How does an antibody grip a surface where exposed hydrophobic side chains lie among charges of both signs? That is the problem posed by our target, a DinB-like domain-containing protein from the Bacteroidota/Chlorobiota group. The site is mostly helical, with a loop along one edge, and covering its greasy patches means accommodating the acids and bases next door. Every structure and binding effect here is a computational prediction, with no experimental measurement behind it.

Here is the target: MVERPQPAEHIPYYTKYIDLVPETDVILAMSSEIVRTAEYLRSLPQSAGEKRYAPGKWSVKEVVGHMIDTERVMGQRALFFARKTPHALPGYEPDDWVNASTFGKQSMEDLISEFENVRKGHVFMFKGFGPDVWSRKGIGSGNPFTVRALAFIIVGHERHHVAILKERYA

And here is the starting antibody Fv: VH: EVQLVESGGGLVQPGGSLRLSCAASGFTILKRFIHWVRQAPGKGLEWVASILRFVSLTYYADSVKGRFTISADTSKNTAYLQMNSLRAEDTAVYYCARPRHYRVTDYWGQGTLVTVSS VL: DIQMTQSPSSLSASVGDRVTITCRASQSVYNYLAWYQQKPGKAPKLLIYSASTLYSGVPSRFSGSRSGTDFTLTISSLQPEDFATYYCQQLLLYPFTFGQGTKVEIK

Here is the predicted structure of the unmutated complex.
Amino acid sequence: MVERPQPAEHIPYYTKYIDLVPETDVILAMSSEIVRTAEYLRSLPQSAGEKRYAPGKWSVKEVVGHMIDTERVMGQRALFFARKTPHALPGYEPDDWVNASTFGKQSMEDLISEFENVRKGHVFMFKGFGPDVWSRKGIGSGNPFTVRALAFIIVGHERHHVAILKERYA
Amino acid sequence: EVQLVESGGGLVQPGGSLRLSCAASGFTILKRFIHWVRQAPGKGLEWVASILRFVSLTYYADSVKGRFTISADTSKNTAYLQMNSLRAEDTAVYYCARPRHYRVTDYWGQGTLVTVSS
Amino acid sequence: DIQMTQSPSSLSASVGDRVTITCRASQSVYNYLAWYQQKPGKAPKLLIYSASTLYSGVPSRFSGSRSGTDFTLTISSLQPEDFATYYCQQLLLYPFTFGQGTKVEIK
């Protein structure tokens, strides 16, 4: 069983995401969360993918794409730190990545399917980690993370953005 | 309409085996948790096992670990509970149930009775 | 394991009475708690999820509340169809344990 990360396992910035994950079984949380998120996204009318709640804000497709991008980054950090890589990993700028993307040209179903497959791969990766792996750590974007903190951030970040989709893009 | 139909219960001697089936309709079981929950005669509900086939995730109660195996066949839209080394205390009505998500169980089957007796 | 202690184990009440059933968790389960109703020979039915959210189609006389690790199911005005056994279940952490049940009987 994986414990929730202690404050020292990440910088305070990520507390807002980790606080959205009260569960201690993060593998269960990420497995069930993607099911709920995919069901919600598939319930939206096809035209909803282009909706923005204000000028200059991301579309629904771009928010989904951002969740996928962020999960890939945090998953890659978790993999590297699980493998005891000695080098620090880079950061990224979410707005720059969305602007360089093709999310707006992709179908919602392709984005949802990508999200499910990325999550499935990470569930298998995290499931395979032995107990000592979860406390392994490294540097991403100049900041320390444990493998455990990265897993919780993935779930919390998803919850954060799905809440925004439900609240503002309705 | 969502339905879950259990089958495969019956009388079995201690040490024997049974396989329960939970046939689902109105949804696909691939991307949903399926739970087995049992209730001994005159007693309360006890969670037994859970499966999420999509990510090959299974959980078992300590009382059945090593003796019971939960599985799912998506081509038949059916979950199974293989029960080995059965004991008298395994006597119960066995329900399969689908949570809306793992925190809310909103669909239950009618149950199938397993009796373990000499 | 998180133990769920339900009280009372049984109660007798009349139609129209306010009925209160409590469930105590051995540790915090936040709002990951559900209440079920079960009639003899039938499968359980969901009443309340997330501690206080009424499931679709459940009469508004049912309500749930939480104070720390204590959870309460209330039936504001008992009806003849409410005579049943009620269970809580925590859904935070495997194993997803149930309370032992509360049987509500007619006087």

Numbering runs sequentially along each chain. Antibody residues carry a VH or VL label, and the rest belong to the target.

At the outset, VH CDR-H1 forms salt bridges to Glu39 and Glu116, while CDR-H2 lies against the helix running from Glu116 to Lys127. Both chains gather around Leu28, and VL meets the loop at Pro22. Each design is made from the running best and compared with it.

We begin with VH Phe33→Ile/Arg53→Thr and VL Tyr30→Ser, which give a large predicted loss. VH Phe33 normally rests on Leu28 and Ser32, and VL Tyr30 on Pro22, while VH Arg53 has no steady partner. Removing both rings may cost too much surface, but the variant cannot be placed reliably, so that remains an inference.

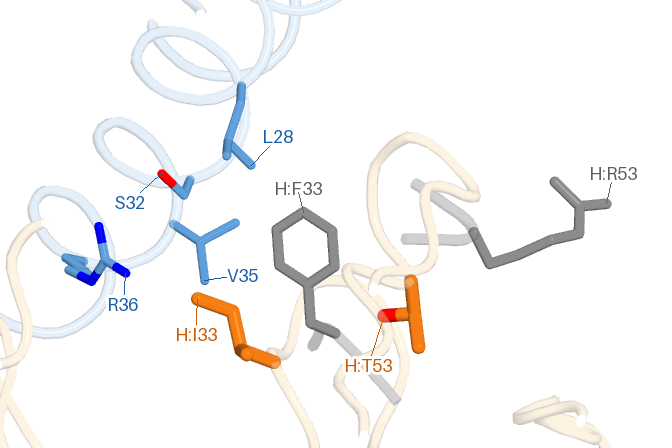
VH Phe33→Ile/Arg53→Thr near Leu28, Ser32, Val35 and Arg36, with old side chains gray, new ones orange and target residues blue. Dashes in these pictures mark polar contacts in a single prediction; the description keeps to bonds found in a majority of the models.

With VH Phe54→Leu/Val104→Ala, the modelled interaction gets much weaker, and again no dependable complex emerges. VH Phe54, in CDR-H2, lies against Glu116 and Lys120, where a flat ring can cover the carbon stretches of long charged side chains. VH Val104 makes no regular contact, so suspicion falls on the smaller, branched leucine.

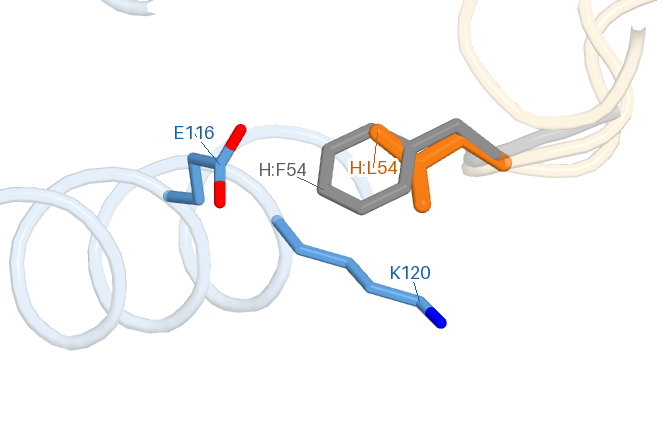
VH Phe54→Leu beside Glu116 and Lys120, overlaid on the earlier pose.

VH Lys31→Arg/Phe54→Leu with VL Tyr30→Ser is a far poorer predicted binder. Its placement is uncertain. Arginine preserves the charge that VH Lys31 offers Glu116, so the likelier trouble is losing the rings beside Lys120 and Pro22.

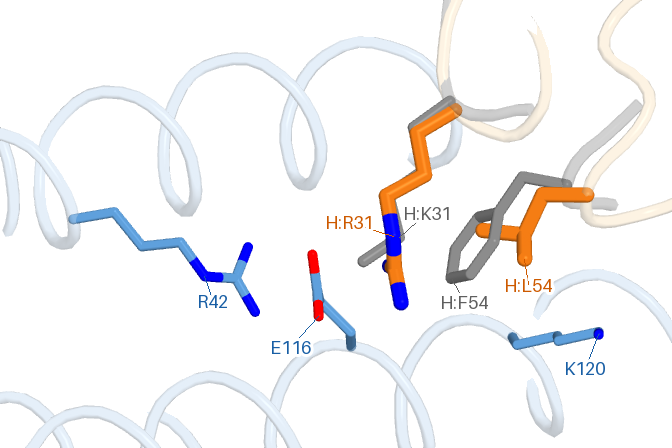
VH Lys31→Arg/Phe54→Leu with Arg42, Glu116 and Lys120, overlaid on the earlier pose.

Next, VH Lys31→Arg/Leu52→Asn comes out far behind in the prediction. VH Leu52 sits against Ser31, and asparagine puts a polar amide into that close contact. It may be costly to bury, though we have no trustworthy structure to check.

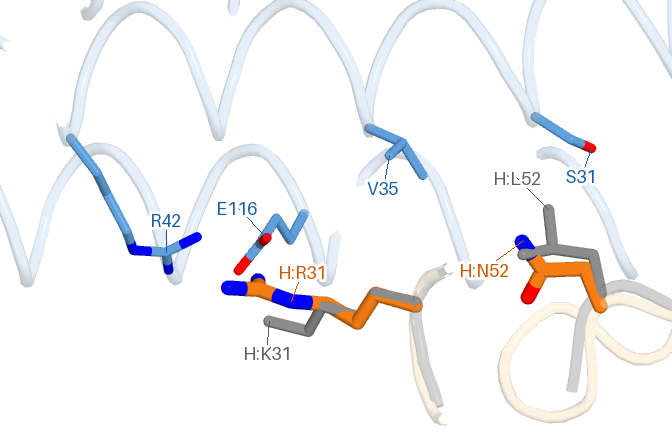
VH Lys31→Arg/Leu52→Asn with Ser31, Val35, Arg42 and Glu116, overlaid on the earlier pose.

VH Phe33→Asp/Val55→Thr with VL Leu93→Tyr is predicted to bind much more weakly, in no well-defined orientation. Aspartate brings a charge to the position facing Leu28, and threonine brings a hydroxyl where VH Val55 meets Lys120 and Val123. Either could spoil a nonpolar contact. VL Leu93 only grazes the target to begin with.

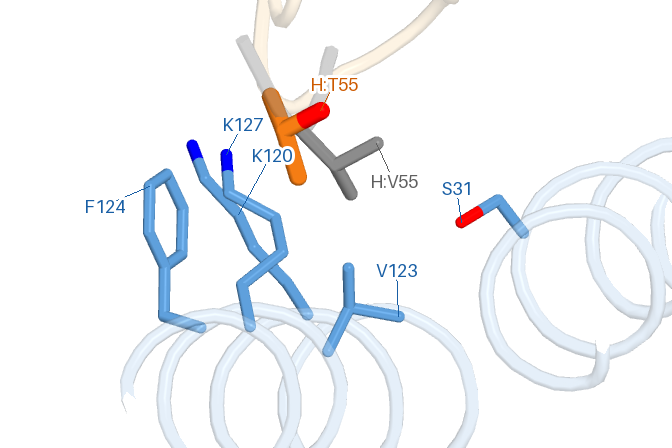
VH Val55→Thr among Ser31, Lys120, Val123, Phe124 and Lys127, overlaid on the earlier pose.

Now take VH Lys31→Arg with VL Tyr32→Trp/Leu93→Asp: a large predicted gain. VH Arg31 keeps the salt bridge to Glu116 and lies closer against it, though still near the like charge of Arg42. The broader ring of VL Trp32 extends from Pro22 to Glu23 and Arg159. In CDR-L3, VL Asp93 turns a glancing contact into a hydrogen bond with Thr24. Elsewhere, VH Arg103 gains a hydrogen bond to Ser32, while VH Phe33 and Leu57 leave Leu28. We cannot divide the credit, and all three substitutions enter the running best.

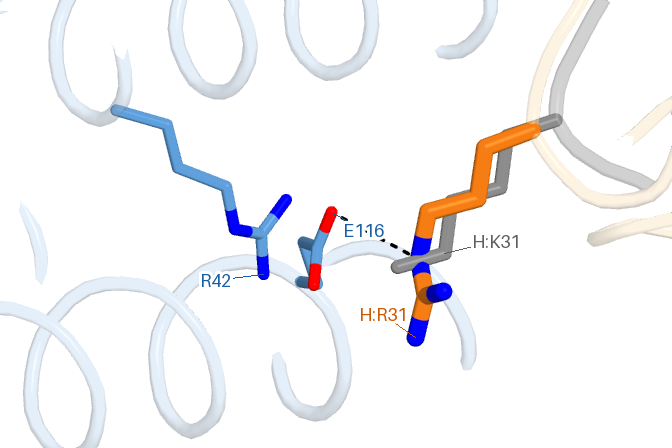
VH Lys31→Arg beside Arg42 and Glu116.

On this background, VH Arg32→Lys/Phe54→Leu/Thr105→Ser makes the modelled interaction much weaker, leaving the binding mode unresolved. VH Arg32 pairs with Glu39, something lysine could in principle also do, and VH Thr105 has no lasting contact. The leucine replacing VH Phe54 is again a suspect.

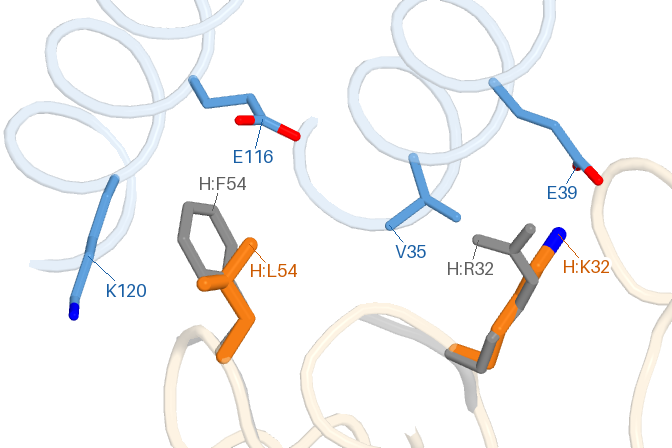
VH Phe54→Leu/Arg32→Lys with Val35, Glu39, Glu116 and Lys120, overlaid on the earlier pose.

VH Leu52→His/Arg103→Leu also falls far behind in the prediction, without a credible complex. Consider how much VH Arg103 does from CDR-H3: it touches Leu28, forms a salt bridge with Glu23 and hydrogen-bonds to Ser32. Leucine would remove its possible repulsion with Arg159, but could supply neither polar interaction. Histidine, meanwhile, puts a polar ring where VH Leu52 meets Ser31 and Val35.

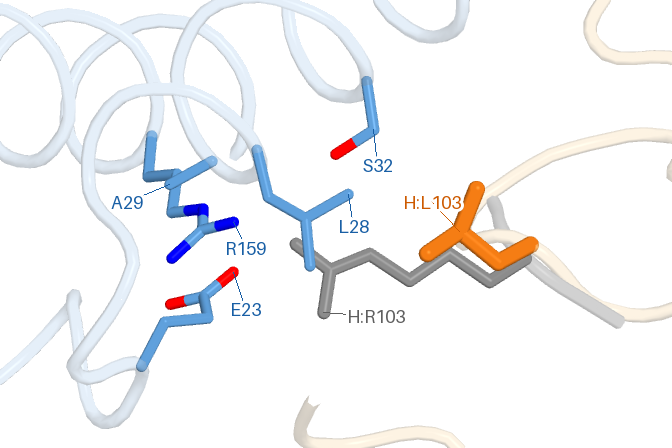
VH Arg103→Leu with Glu23, Leu28, Ala29, Ser32 and Arg159, overlaid on the earlier pose.

VH Ile29→Leu/Val104→Ala yields a better predicted binder. Neither position steadily touches the target before or after, so direct contacts do not explain this. Perhaps the loops settle differently: VH Phe33 reaches Ser31, VH Tyr59 hydrogen-bonds to the Leu28 backbone, and VH Arg100 lies against Glu39, although VL Trp32 lets go of Pro22 and Glu23. Both substitutions join the running best. Since VH Ala104 is acceptable here, its earlier companion, VH Leu54, looks more suspect still.

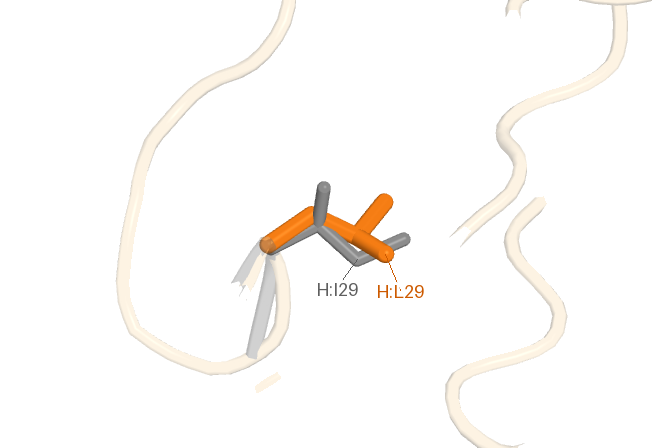
VH Ile29→Leu, with no target residue close enough to be drawn.

VH Phe54→Leu with VL Tyr30→Ser/Asp93→Glu is a predicted loss, and this time we can inspect the interface. VL Ser30 still touches Pro22, and VL Glu93 keeps the hydrogen bonds to Thr24. VH Leu54, however, loses Glu116 and scarcely reaches Lys120, giving up the backbone hydrogen bond there. VH Arg31 also loosens against Glu116, and VH Tyr59 loses its bond to Leu28. The missing phenylalanine is the most plausible cause, though it is not isolated.

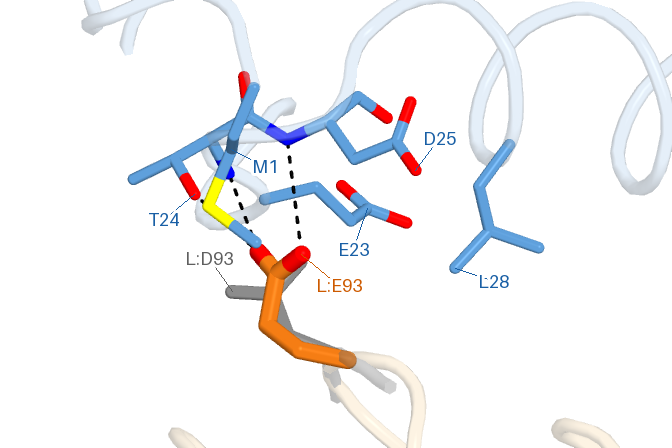
VL Asp93→Glu with Met1, Glu23, Thr24, Asp25 and Leu28.

VH Arg31→Gly/Phe54→Trp/Tyr59→Phe is predicted to bind far more weakly. Glycine abandons the Glu116 salt bridge. Lacking the tyrosine hydroxyl, VH Phe59 loses the hydrogen bonds to Asp25 and the Leu28 backbone. VH Trp54 holds on to Lys120 but trades Glu116 for Ile34. With so much polar bonding gone, we cannot judge the tryptophan itself.

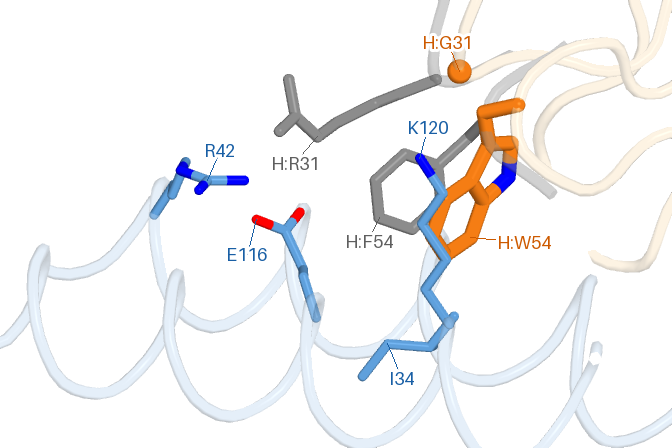
VH Phe54→Trp/Arg31→Gly with Ile34, Arg42, Glu116 and Lys120.

For VH Arg32→Lys/Arg103→Asn with VL Asp93→Glu, the predicted loss is large. VH Lys32 keeps the Glu39 salt bridge, and VL Glu93 still bonds to Thr24, though no longer to its backbone. The short, neutral VH Asn103 hydrogen-bonds to Arg36 and gives up Glu23, Leu28 and Ser32. The antibody shifts, and VH Tyr59 and VL Phe96 lose their hold on Leu28, suggesting that VH Arg103 helps seat the interface.

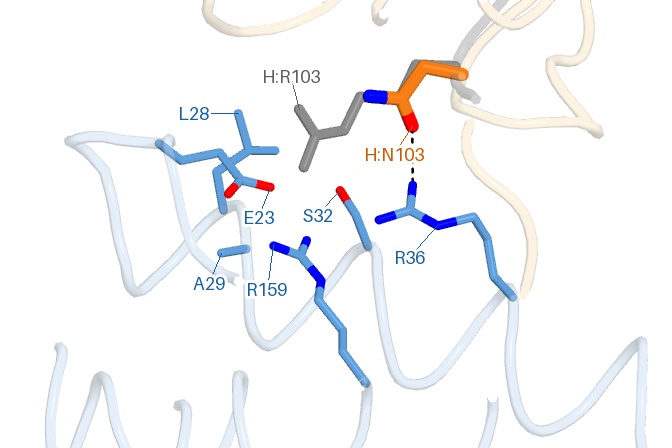
VH Arg103→Asn with Glu23, Leu28, Ala29, Ser32, Arg36 and Arg159.

VH Arg31→Leu/Leu52→Asn with VL Tyr94→Met is a much poorer predicted binder. VL Met94 preserves contact with Leu28. But VH Leu31 cannot form the Glu116 salt bridge, and VH Asn52 leaves Val35 and merely brushes Ser31. New contacts from VH Phe33 to Leu28 and VH Tyr102 to Arg36 apparently do not compensate. As with glycine, escaping Arg42 by dropping the charge brings no evident reward.

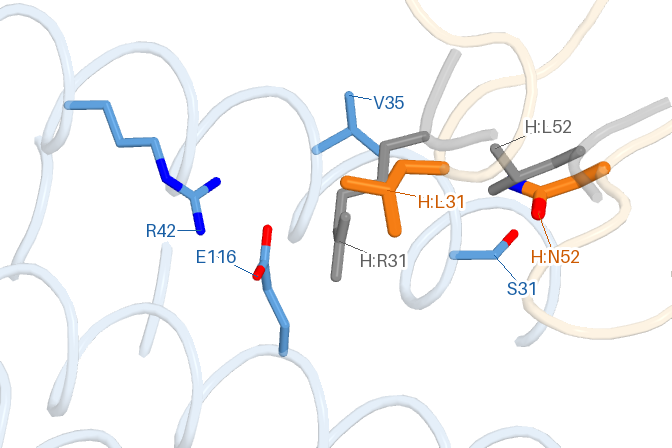
VH Arg31→Leu/Leu52→Asn with Ser31, Val35, Arg42 and Glu116.

VH Arg31→Lys/Arg100→Asn with VL Tyr94→Val comes out ahead in the prediction. The restored VH Lys31 keeps the Glu116 salt bridge. VH Asn100 surrenders the arginine's salt bridge to Glu39, and VL Val94 only skims Asp25 and Leu28. So where is the benefit? Possibly next door, where VH His101 now settles against Arg36 and Glu39 and hydrogen-bonds to the latter. All three substitutions pass into the running best.

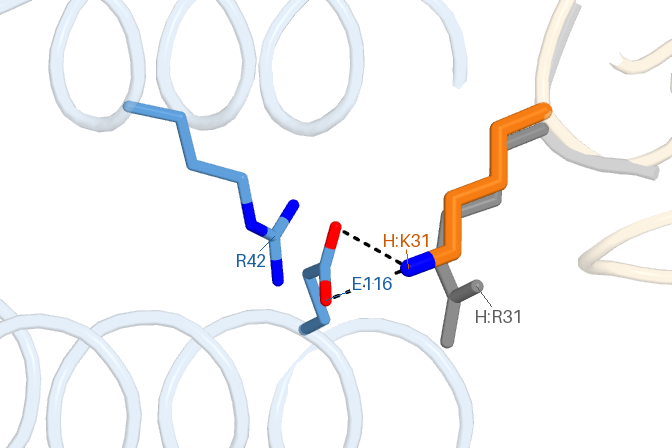
VH Arg31→Lys beside Arg42 and Glu116.

With VH Leu57→Gln/Arg103→Lys, the modelled interaction gets far weaker, and the antibody cannot be positioned with confidence. Glutamine makes the VH Leu57 contact with Ile27 more polar. Lysine keeps the charge but lacks the broad guanidinium group that may let VH Arg103 engage Glu23 and Ser32 together. Either could be responsible.

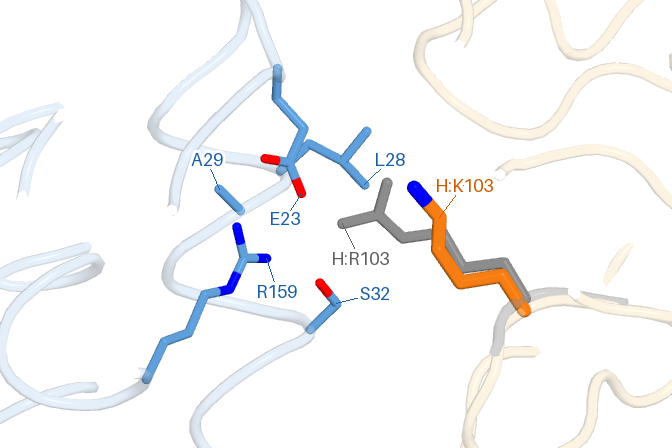
VH Arg103→Lys with Glu23, Leu28, Ala29, Ser32 and Arg159, overlaid on the earlier pose.

The best design overall therefore carries VH Ile29→Leu/Arg100→Asn/Val104→Ala and VL Tyr32→Trp/Leu93→Asp/Tyr94→Val. It is predicted to bind far more tightly than the start, through a confidently modelled interface.

Here is its sequence: VH: EVQLVESGGGLVQPGGSLRLSCAASGFTLLKRFIHWVRQAPGKGLEWVASILRFVSLTYYADSVKGRFTISADTSKNTAYLQMNSLRAEDTAVYYCARPNHYRATDYWGQGTLVTVSS VL: DIQMTQSPSSLSASVGDRVTITCRASQSVYNWLAWYQQKPGKAPKLLIYSASTLYSGVPSRFSGSRSGTDFTLTISSLQPEDFATYYCQQLLDVPFTFGQGTKVEIK

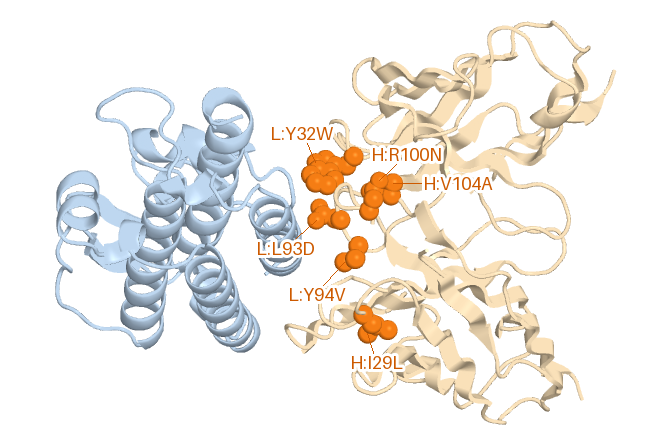
The final complex, with the target pale blue, the antibody pale orange and side chains that differ from the start shown as orange spheres.

So what does this target want? Remembering that the substitutions always come in groups, the predictions favor a positive charge at VH 31 for Glu116, whether lysine or arginine, and another at VH 32 for Glu39. They favor arginine at VH 103, spanning Glu23, Leu28 and Ser32. Around these belong hydrophobic side chains: VH Phe33 on Ser32, VH Leu52 on Ser31 and Val35, VH Phe54 and Val55 along Lys120, VH Leu57 on Ile27, and VL Phe96 on Leu28. The polar edges suit hydrogen bonding, from VH Tyr59 to Asp25, VL Asp93 to Thr24, and VH His101 to Glu39.

The predictions argue against shrinking VH Phe54 to leucine, making the hydrophobic CDR-H2 contacts polar, or discarding a salt bridge just to escape a nearby like charge.